Mutating a nanobody against a Corynebacterium FHA domain-containing protein

The target, an FHA domain-containing protein from Corynebacterium: MRATVEISSIDDVPEALRALTDREPSEWVALRAVDTTPGGKLRVYAGRLAGRHQPGPNGTLAAELRVAPGAQVTVWVESGHEHYVLAQSEGLRLDGTALERGQVGRIAAGHLAVTLRNTGEETGRALLFGRVS

The starting nanobody (VHH), numbered sequentially like the target: QVQLQESGGGLVQAGGSLRLSCTYSGQTSSTDGFGWFRQAPGKERETVATIQIAYGYPQYADAVKGRFTISRDNAKDTVYLEMNSLKPEDTAVYYCASIRFDRSGVPEFNWGQGTQVTVSS

Predicted complex (target, then binder):
Amino acid sequence: MRATVEISSIDDVPEALRALTDREPSEWVALRAVDTTPGGKLRVYAGRLAGRHQPGPNGTLAAELRVAPGAQVTVWVESGHEHYVLAQSEGLRLDGTALERGQVGRIAAGHLAVTLRNTGEETGRALLFGRVS
Amino acid sequence: QVQLQESGGGLVQAGGSLRLSCTYSGQTSSTDGFGWFRQAPGKERETVATIQIAYGYPQYADAVKGRFTISRDNAKDTVYLEMNSLKPEDTAVYYCASIRFDRSGVPEFNWGQGTQVTVSS
């Protein structure tokens, strides 16, 4: 079953999570597309994701995502965490839900992955946050 | 169609270790990863650890971080769960599964039959 995405705003993301993007990020790591199209990449500011690890508060995640035009990527996440995705570009869909630039999609704990689709013609940009729920 | 067989379960004292094995066979070309899951009596099945094929990167439940390690030996078509510092709370039936995400991003599972792990105090 696809995750239910609750539309919210950046103000609903805990300030402590938002502040983690001020940290030095990891190197970029590739994300494979769902099909044969080009995929994307991510880097981590805090926590563990896609084989990258940066120090941070226990039970937290902050990462930056880039998704190629027309691509759909699946990001494997910790299922015990709730997640927030902030769209920083137009044309992004989070688990089938469209996010306008500046909107946040919230996903409750219980999901192994989140899927981000970029329907636009330019590189999709998003921030991904997670915390123990 | 992926077939999975778990082995390595058993009775162990608290503080002890076990290694579970999951041998898989069949068509795996569409498989995106594997996972270990567990179900204790009266509880829902929960994720323990996952490993993606493309990158080999693991993810762990908070309750097992630092104690359990998932790994995959591609040459042997086997996924392992190394369990250290076992606690009575880890007592459960452990299931291996292959995981495939469809074009909509929805996970589909092929489950093994399960292997019992019992941790006595």
């Amino acid at each position: 079953m696809r995750a239910t995405v609750e539309i919210s705003s950046i103000d609903d993301v805990p300030e402590a999570l938002r502040a983690l993007t001020d940290r030095e990020p990891s190197e970029w790591v590739a994300l494979r597309a769902v099909d044969t199209t080009p995929g994307g990449k991510l880097r981590v500011y805090a926590g563990r994701l896609a084989g990258r690890h940066q120090p941070g508060p226990n039970g937290t995640l902050a990462a930056e995502l880039r998704v190629a035009p027309g691509a759909q990527v699946t990001v494997w996440v910790e299922s015990g965490h709730e997640h927030y995705v902030l769209a920083q570009s137009e044309g992004l869909r989070l688990d089938g839900t469209a996010l306008e630039r500046g909107q946040v999609g919230r996903i409750a704990a219980g999901h192994l992955a989140v899927t981000l689709r970029n329907t636009g013609e330019e590189t999709g940009r998003a921030l991904l946050f997670g915390r123990v729920s | 169609q992926v077939q999975l067989q778990e082995s390595g379960g058993g009775l162990v004292q608290a503080g002890g270790s076990l290694r579970l094995s999951c041998t898989y066979s069949g068509q795996t070309s569409s498989t995106d990863g594997f996972g270990w899951f567990r179900q204790a009596p009266g509880k829902e099945r929960e994720t323990v650890a996952t490993i993606q094929i493309a990158y080999g990167y693991p993810q762990y439940a908070d309750a097992v971080k630092g104690r359990f390690t998932i790994s995959r030996d591609n040459a042997k078509d086997t996924v392992y769960l190394e369990m250290n510092s076992l606690k009575p709370e880890d007592t459960a039936v452990y299931y291996c599964a292959s995981i495939r995400f469809d074009r909509s991003g929805v996970p589909e599972f092929n489950w093994g039959q399960g292997t019992q792990v019992t941790v006595s105090s």

The site comprised strand residues of the target, including Q72, T74, W76, A113 and T115, and loop residues, including M1, R2, R32, A50, V77, E78 and L112. At the start, the binder's CDR2 and CDR3 both lay against W76, while its framework touched L112 and paired K65 with the target's E78. All structures and binding effects here were computed, not measured. Each variant was compared with the baseline, the best design up to that point.

The first variant combined I99L, F101L and V106I in CDR3, and was predicted to be strongly destabilizing for binding. L99 still met the target's W76, but L101 kept only T74, giving up W76 and A113, and I106 kept R2 but lost M1. Removing the aromatic ring may have hurt, though no mutation was tested alone.

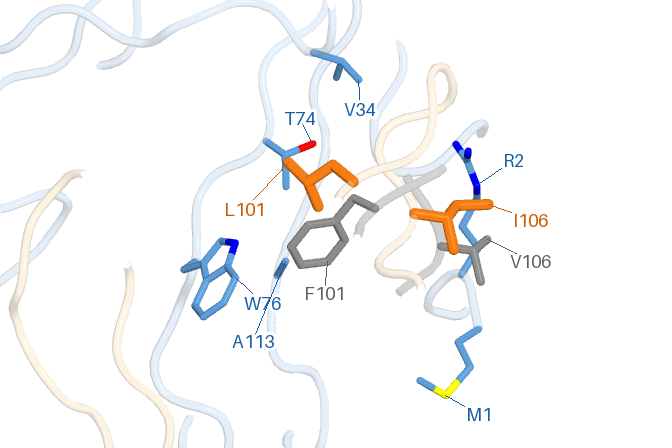
F101L and V106I, with old side chains gray, new ones orange, and target residues including M1, R2, T74 and W76 blue. In every panel, a dashed line is a polar contact in that particular model; some don't hold up in repeat predictions, and the text doesn't count them.

Carrying F109L in CDR3, the nanobody was probably a stronger binder, and this became the baseline. Both side chains packed against the target's L112, so the contacts did not explain the gain; the smaller leucine may simply have fitted better.

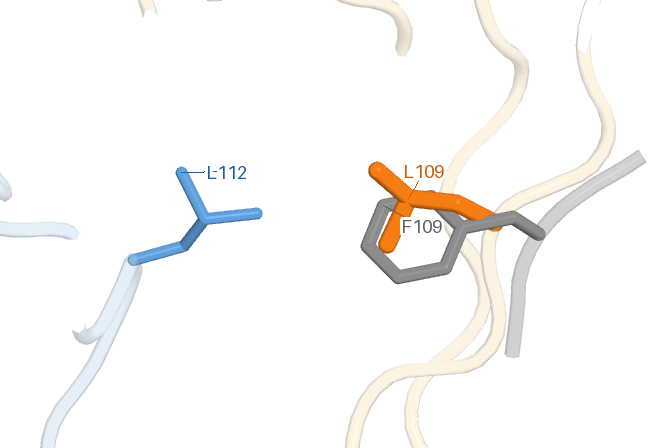
F109L beside the target's L112.

With D32S, T50Q and S104R included, the binder was expected to fall far below the baseline. S32 in CDR1 stayed on the target's W76, and Q50 in CDR2 added contacts with L112 and the V77 backbone. However, R104 in CDR3 put a positive charge beside the target's R2, where serine had hydrogen-bonded, and the binder's Y55 left target residues A30 to R32. Repulsion plausibly contributed, despite a backbone hydrogen bond to R2.

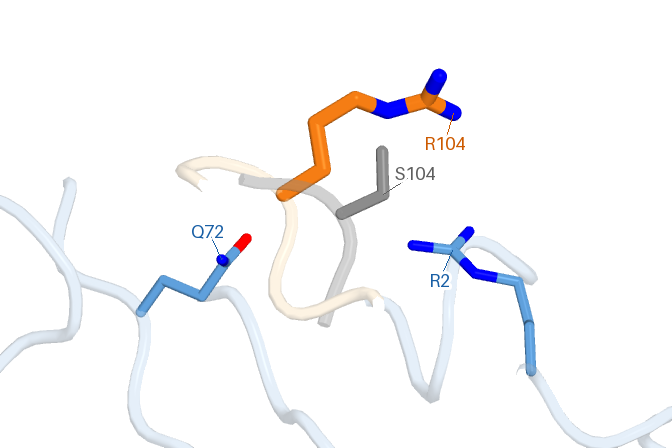
S104R near the target's R2 and Q72.

The D32Q variant lost predicted affinity. The binder's aspartate had packed on the target's W76, whereas the longer glutamine only grazed it. CDR2 gained hydrogen bonds to the target's R32 and W76 backbones but lost its contacts with A30, apparently a poor exchange.

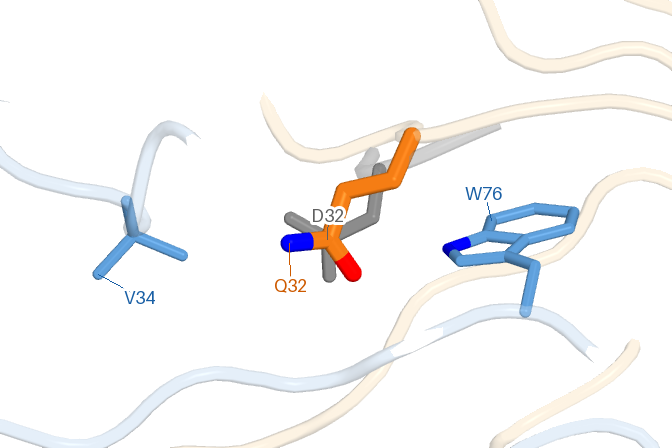
D32Q with the target's V34 and W76.

Together, D32V, Y57S and F101Y were computed to destabilize binding. V32 remained on the target's W76, but shortening Y57 in CDR2 removed its packing on A50 and its hydrogen bond to the A30 backbone. Y101 kept T74 and hydrogen-bonded to W76, yet no longer packed on W76 or A113. Either loss of packing could have been responsible.

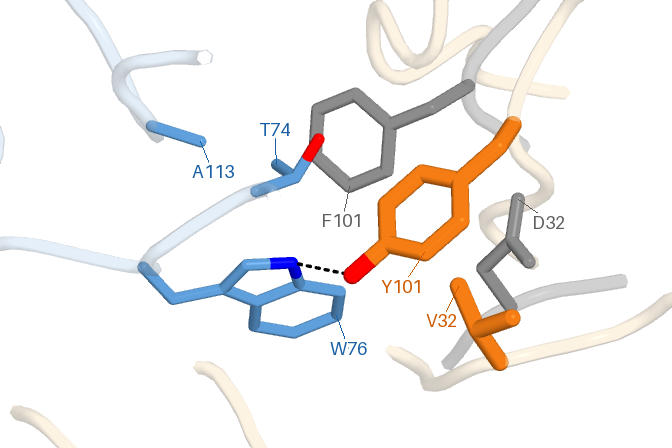
F101Y and D32V with the target's T74, W76 and A113.

Carrying Y55T, I99L and G105I, the nanobody was probably a much weaker binder. It could not be placed reliably on the target, so the new contacts were unknown. Previously, Y55 in CDR2 had covered the target's A30 to R32, I99 had met W76, and G105 in CDR3 had skimmed Q72, T74 and T115, perhaps leaving little room for isoleucine.

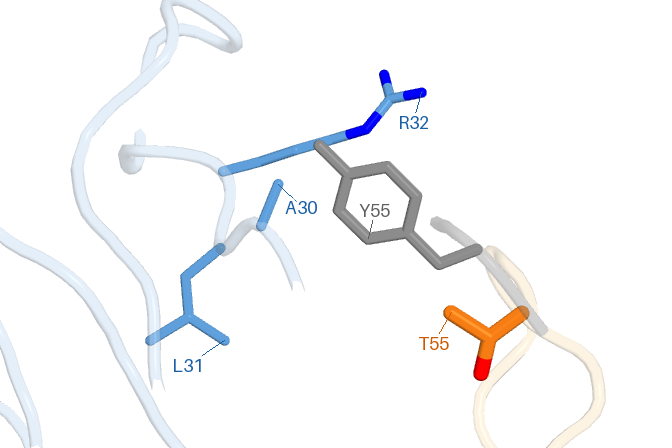
Y55T with the target's A30, L31 and R32.

With Q59L in CDR2, the binder was expected to outbind the baseline, and the mutation was kept. Glutamine had rested on the target's V77 and E78; leucine packed on W76 and V77, a nonpolar surface that presumably suited it better. The binder's I99 also reached L112 and Y57 reached G51, although T47 left L112 and Y55 left A30 and L31.

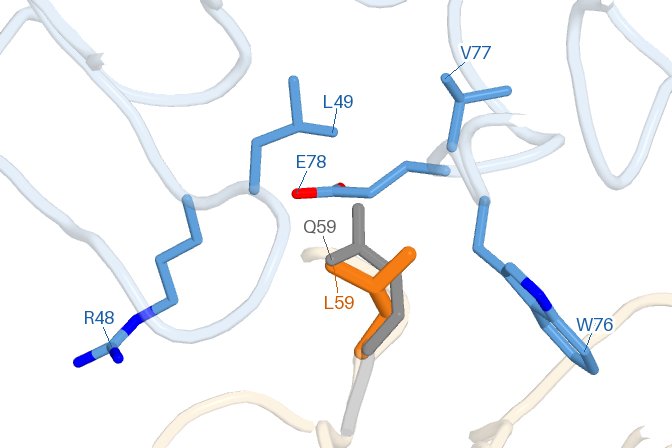
Q59L among the target's R48, W76, V77 and E78.

The variant with G33E, Y57F and L59F lost a great deal of predicted affinity and had no trustworthy bound position. G33 in CDR1 had been just within reach of the target's W76, Y57 had lain on V29, A50 and G51, and L59 on W76 and V77. Added bulk at binder positions 33 and 59 may have crowded the tryptophan.

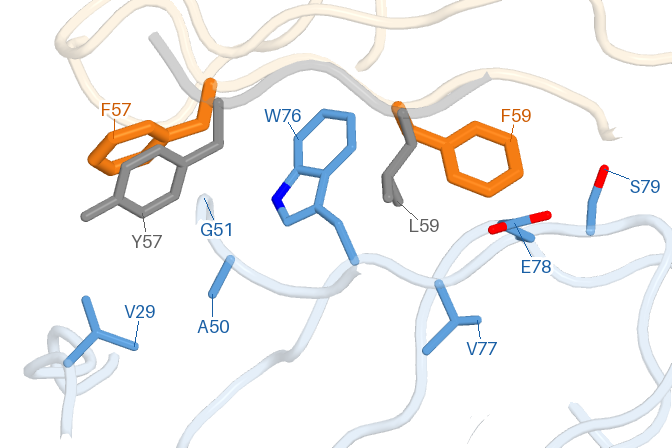
L59F and Y57F laid onto the baseline's pose, near the target's V29, A50, W76 and V77.

The combination of G33S, F101N and P107A was modelled as severely destabilizing for binding, again with an uncertain placement. The binder's G33 and P107 had only brushed the target's W76 and M1, respectively, but F101 had spanned T74, W76 and A113. A small polar asparagine seemed a poor substitute for that ring, although the other mutations could also have mattered.

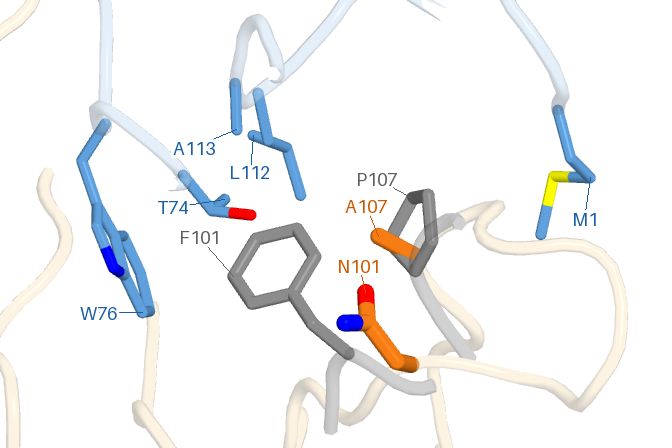
F101N and P107A laid onto the baseline's pose, near the target's M1, T74, W76 and A113.

Carrying Q52T, A54E and Y55N in CDR2, the nanobody was probably a stronger binder, and all three went into the baseline. T52 packed on the target's W76 as glutamine had. Where alanine had made no lasting contact, E54 packed against the target's R32 and formed a salt bridge. N55 had no stable partner, but the tyrosine had by then only grazed R32. The binder's L59 also reached E78. Charge pairing was an attractive explanation, though it was not isolated.

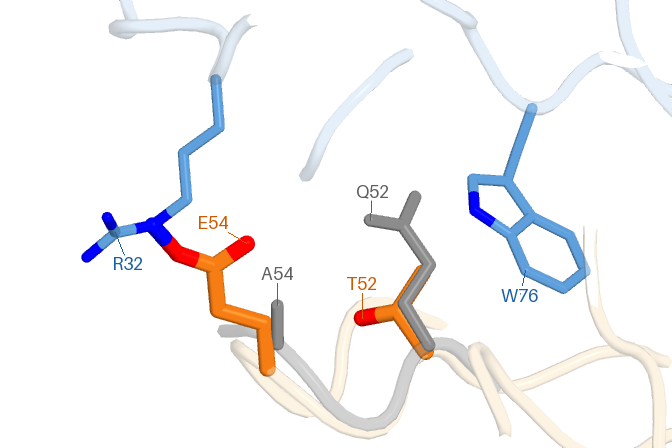
Q52T and A54E with the target's R32 and W76.

With the reversion L59Q, the binder was expected to underperform the baseline. Leucine had been packing on the target's R48, W76, V77 and E78. Glutamine packed only on V77 and hydrogen-bonded to the W76 and E78 backbones. Those bonds apparently did not repay the lost packing, perhaps because the amide had to shed water to make them.

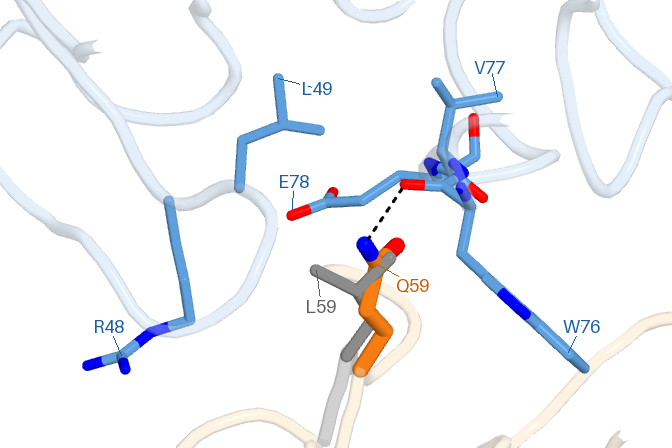
L59Q among the target's R48, W76, V77 and E78.

The L59V variant lost computed affinity. Valine kept the target's W76 and E78 but missed R48 and V77, and the binder's I99 came off L112. This suggested that leucine's reach mattered as well as its nonpolar character.

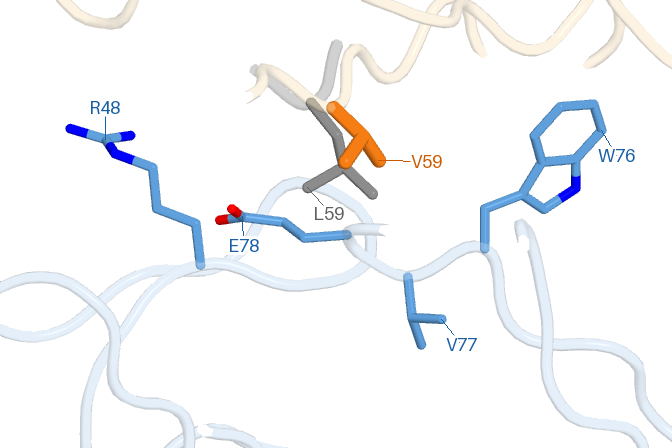
L59V with the target's R48, W76, V77 and E78.

Combining E54N, Y57V and V106I was predicted to destabilize binding. N54 still touched the target's R32 but, being neutral, made no salt bridge. V57 retained the target's A50 and G51, and I106 retained M1 and R2. Elsewhere, the binder's L59 lost R48 and E78, and its R103 lost a salt bridge to D35. The result fitted a role for charge at position 54 without proving it.

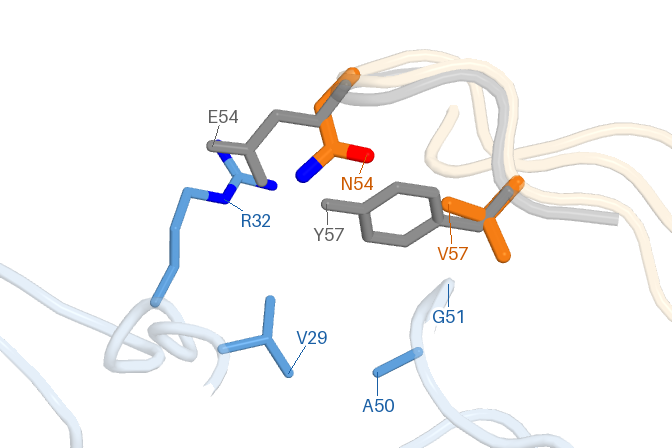
Y57V and E54N with the target's V29, R32, A50 and G51.

Carrying R103S in CDR3, the nanobody probably bound about as well as the baseline, which stayed unchanged. Serine gave up the salt bridge to the target's D35 but preserved the backbone hydrogen bond to Q72. That charge pair therefore seemed to add little, possibly because water competed for it.

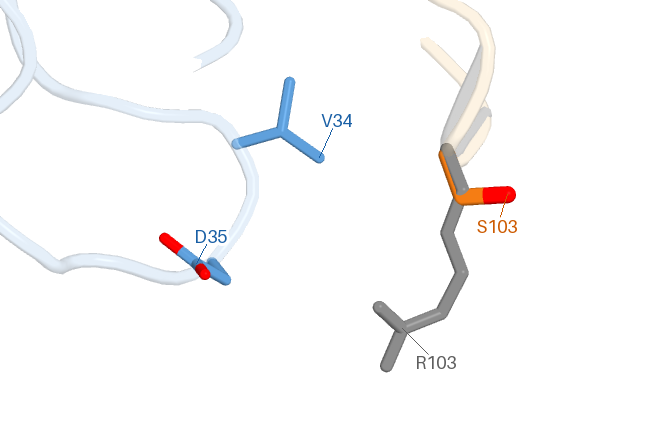
R103S near the target's V34 and D35.

With G105N included, the binder was expected to fall short of the baseline. Asparagine packed on the target's T115, which glycine had only skimmed, but the binder's F101 left T74, and R103 lost both D35 and its backbone bond to Q72. Adding a side chain probably displaced this stretch of CDR3.

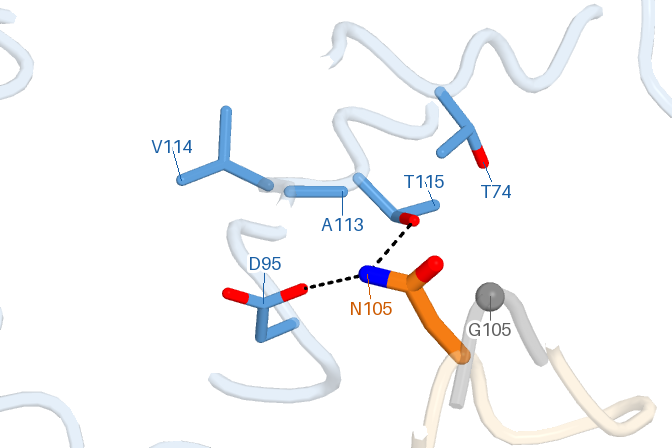
G105N near the target's T74, A113 and T115.

The S104P variant suffered a large drop in predicted affinity. Serine had been only lightly touching the target's R2, Q72 and T115. Proline packed on T115, and the binder's G105 gained a backbone hydrogen bond there, but R103 lost D35 and Q72, and L59 lost E78. Proline's constrained backbone may have forced CDR3 into a less suitable shape.

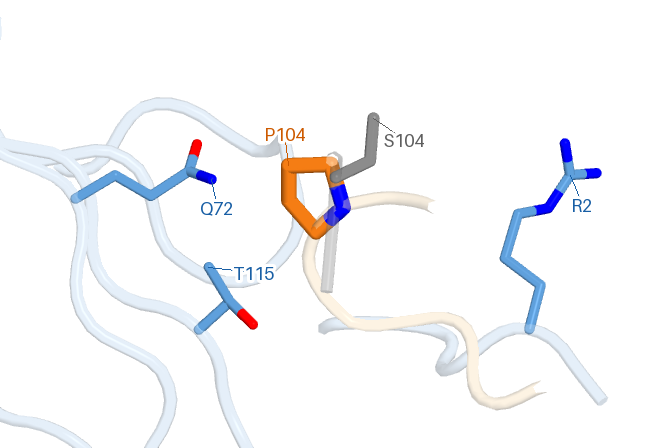
S104P with the target's R2, Q72 and T115.

The L59E mutation was computed to be strongly destabilizing for binding. Leucine's packing on the target's R48, W76, V77 and E78 all disappeared, replaced by a hydrogen bond to the A50 backbone. A carboxylate was presumably ill suited to a largely nonpolar patch bordered by the acidic E78, even with R48 nearby.

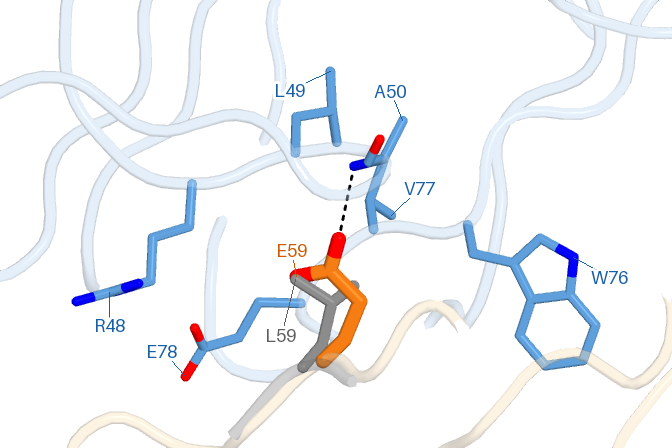
L59E among the target's R48, A50, W76, V77 and E78.

Carrying I99M, R103F and L109V in CDR3, the nanobody was probably a far weaker binder, with no dependable model of the complex. I99 had bridged the target's W76 and L112, L109 had packed on L112, and R103 had engaged D35 and Q72. Since serine had been tolerated at 103, losing arginine was an unlikely explanation on its own; the new ring or disturbed packing around L112 may have contributed.

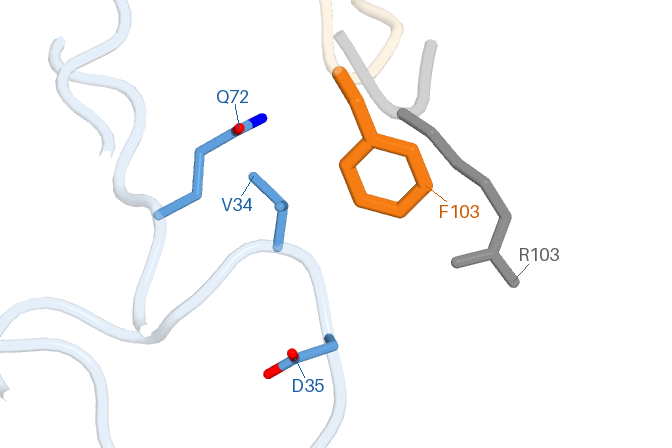
R103F near the target's V34, D35 and Q72.

The best design overall carried Q52T, A54E, Y55N, Q59L and F109L. It was predicted to bind far better than the start, with a confidently modelled interface.

Its sequence: QVQLQESGGGLVQAGGSLRLSCTYSGQTSSTDGFGWFRQAPGKERETVATITIENGYPLYADAVKGRFTISRDNAKDTVYLEMNSLKPEDTAVYYCASIRFDRSGVPELNWGQGTQVTVSS

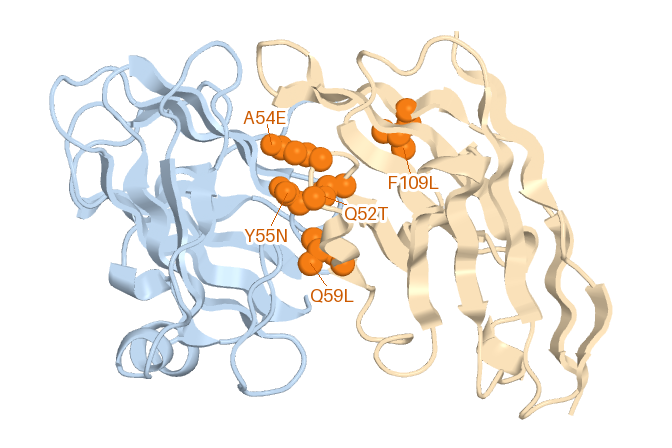
The final complex, with the target pale blue, the binder pale orange and side chains that differ from the start as orange spheres.

For this target, the predictions favored well-fitted nonpolar packing around W76 and L112. The clearest preferences were leucine at binder position 59, over glutamine, valine or glutamate, and leucine over phenylalanine at 109. The binder's I99 and F101 completed that surface and Y57 covered the target's A50 and G51, though these three were only changed alongside other mutations. Around this core, the favored design paired E54 with the target's R32 and retained K65 against E78, whereas R103's salt bridge appeared dispensable. The models also favored keeping the binder's D32, S104 and G105, and the CDR3 backbone bond to the target's Q72. They argued against charge at 59, proline at 104, added bulk at 105 and, more tentatively, a positive side chain beside the target's R2.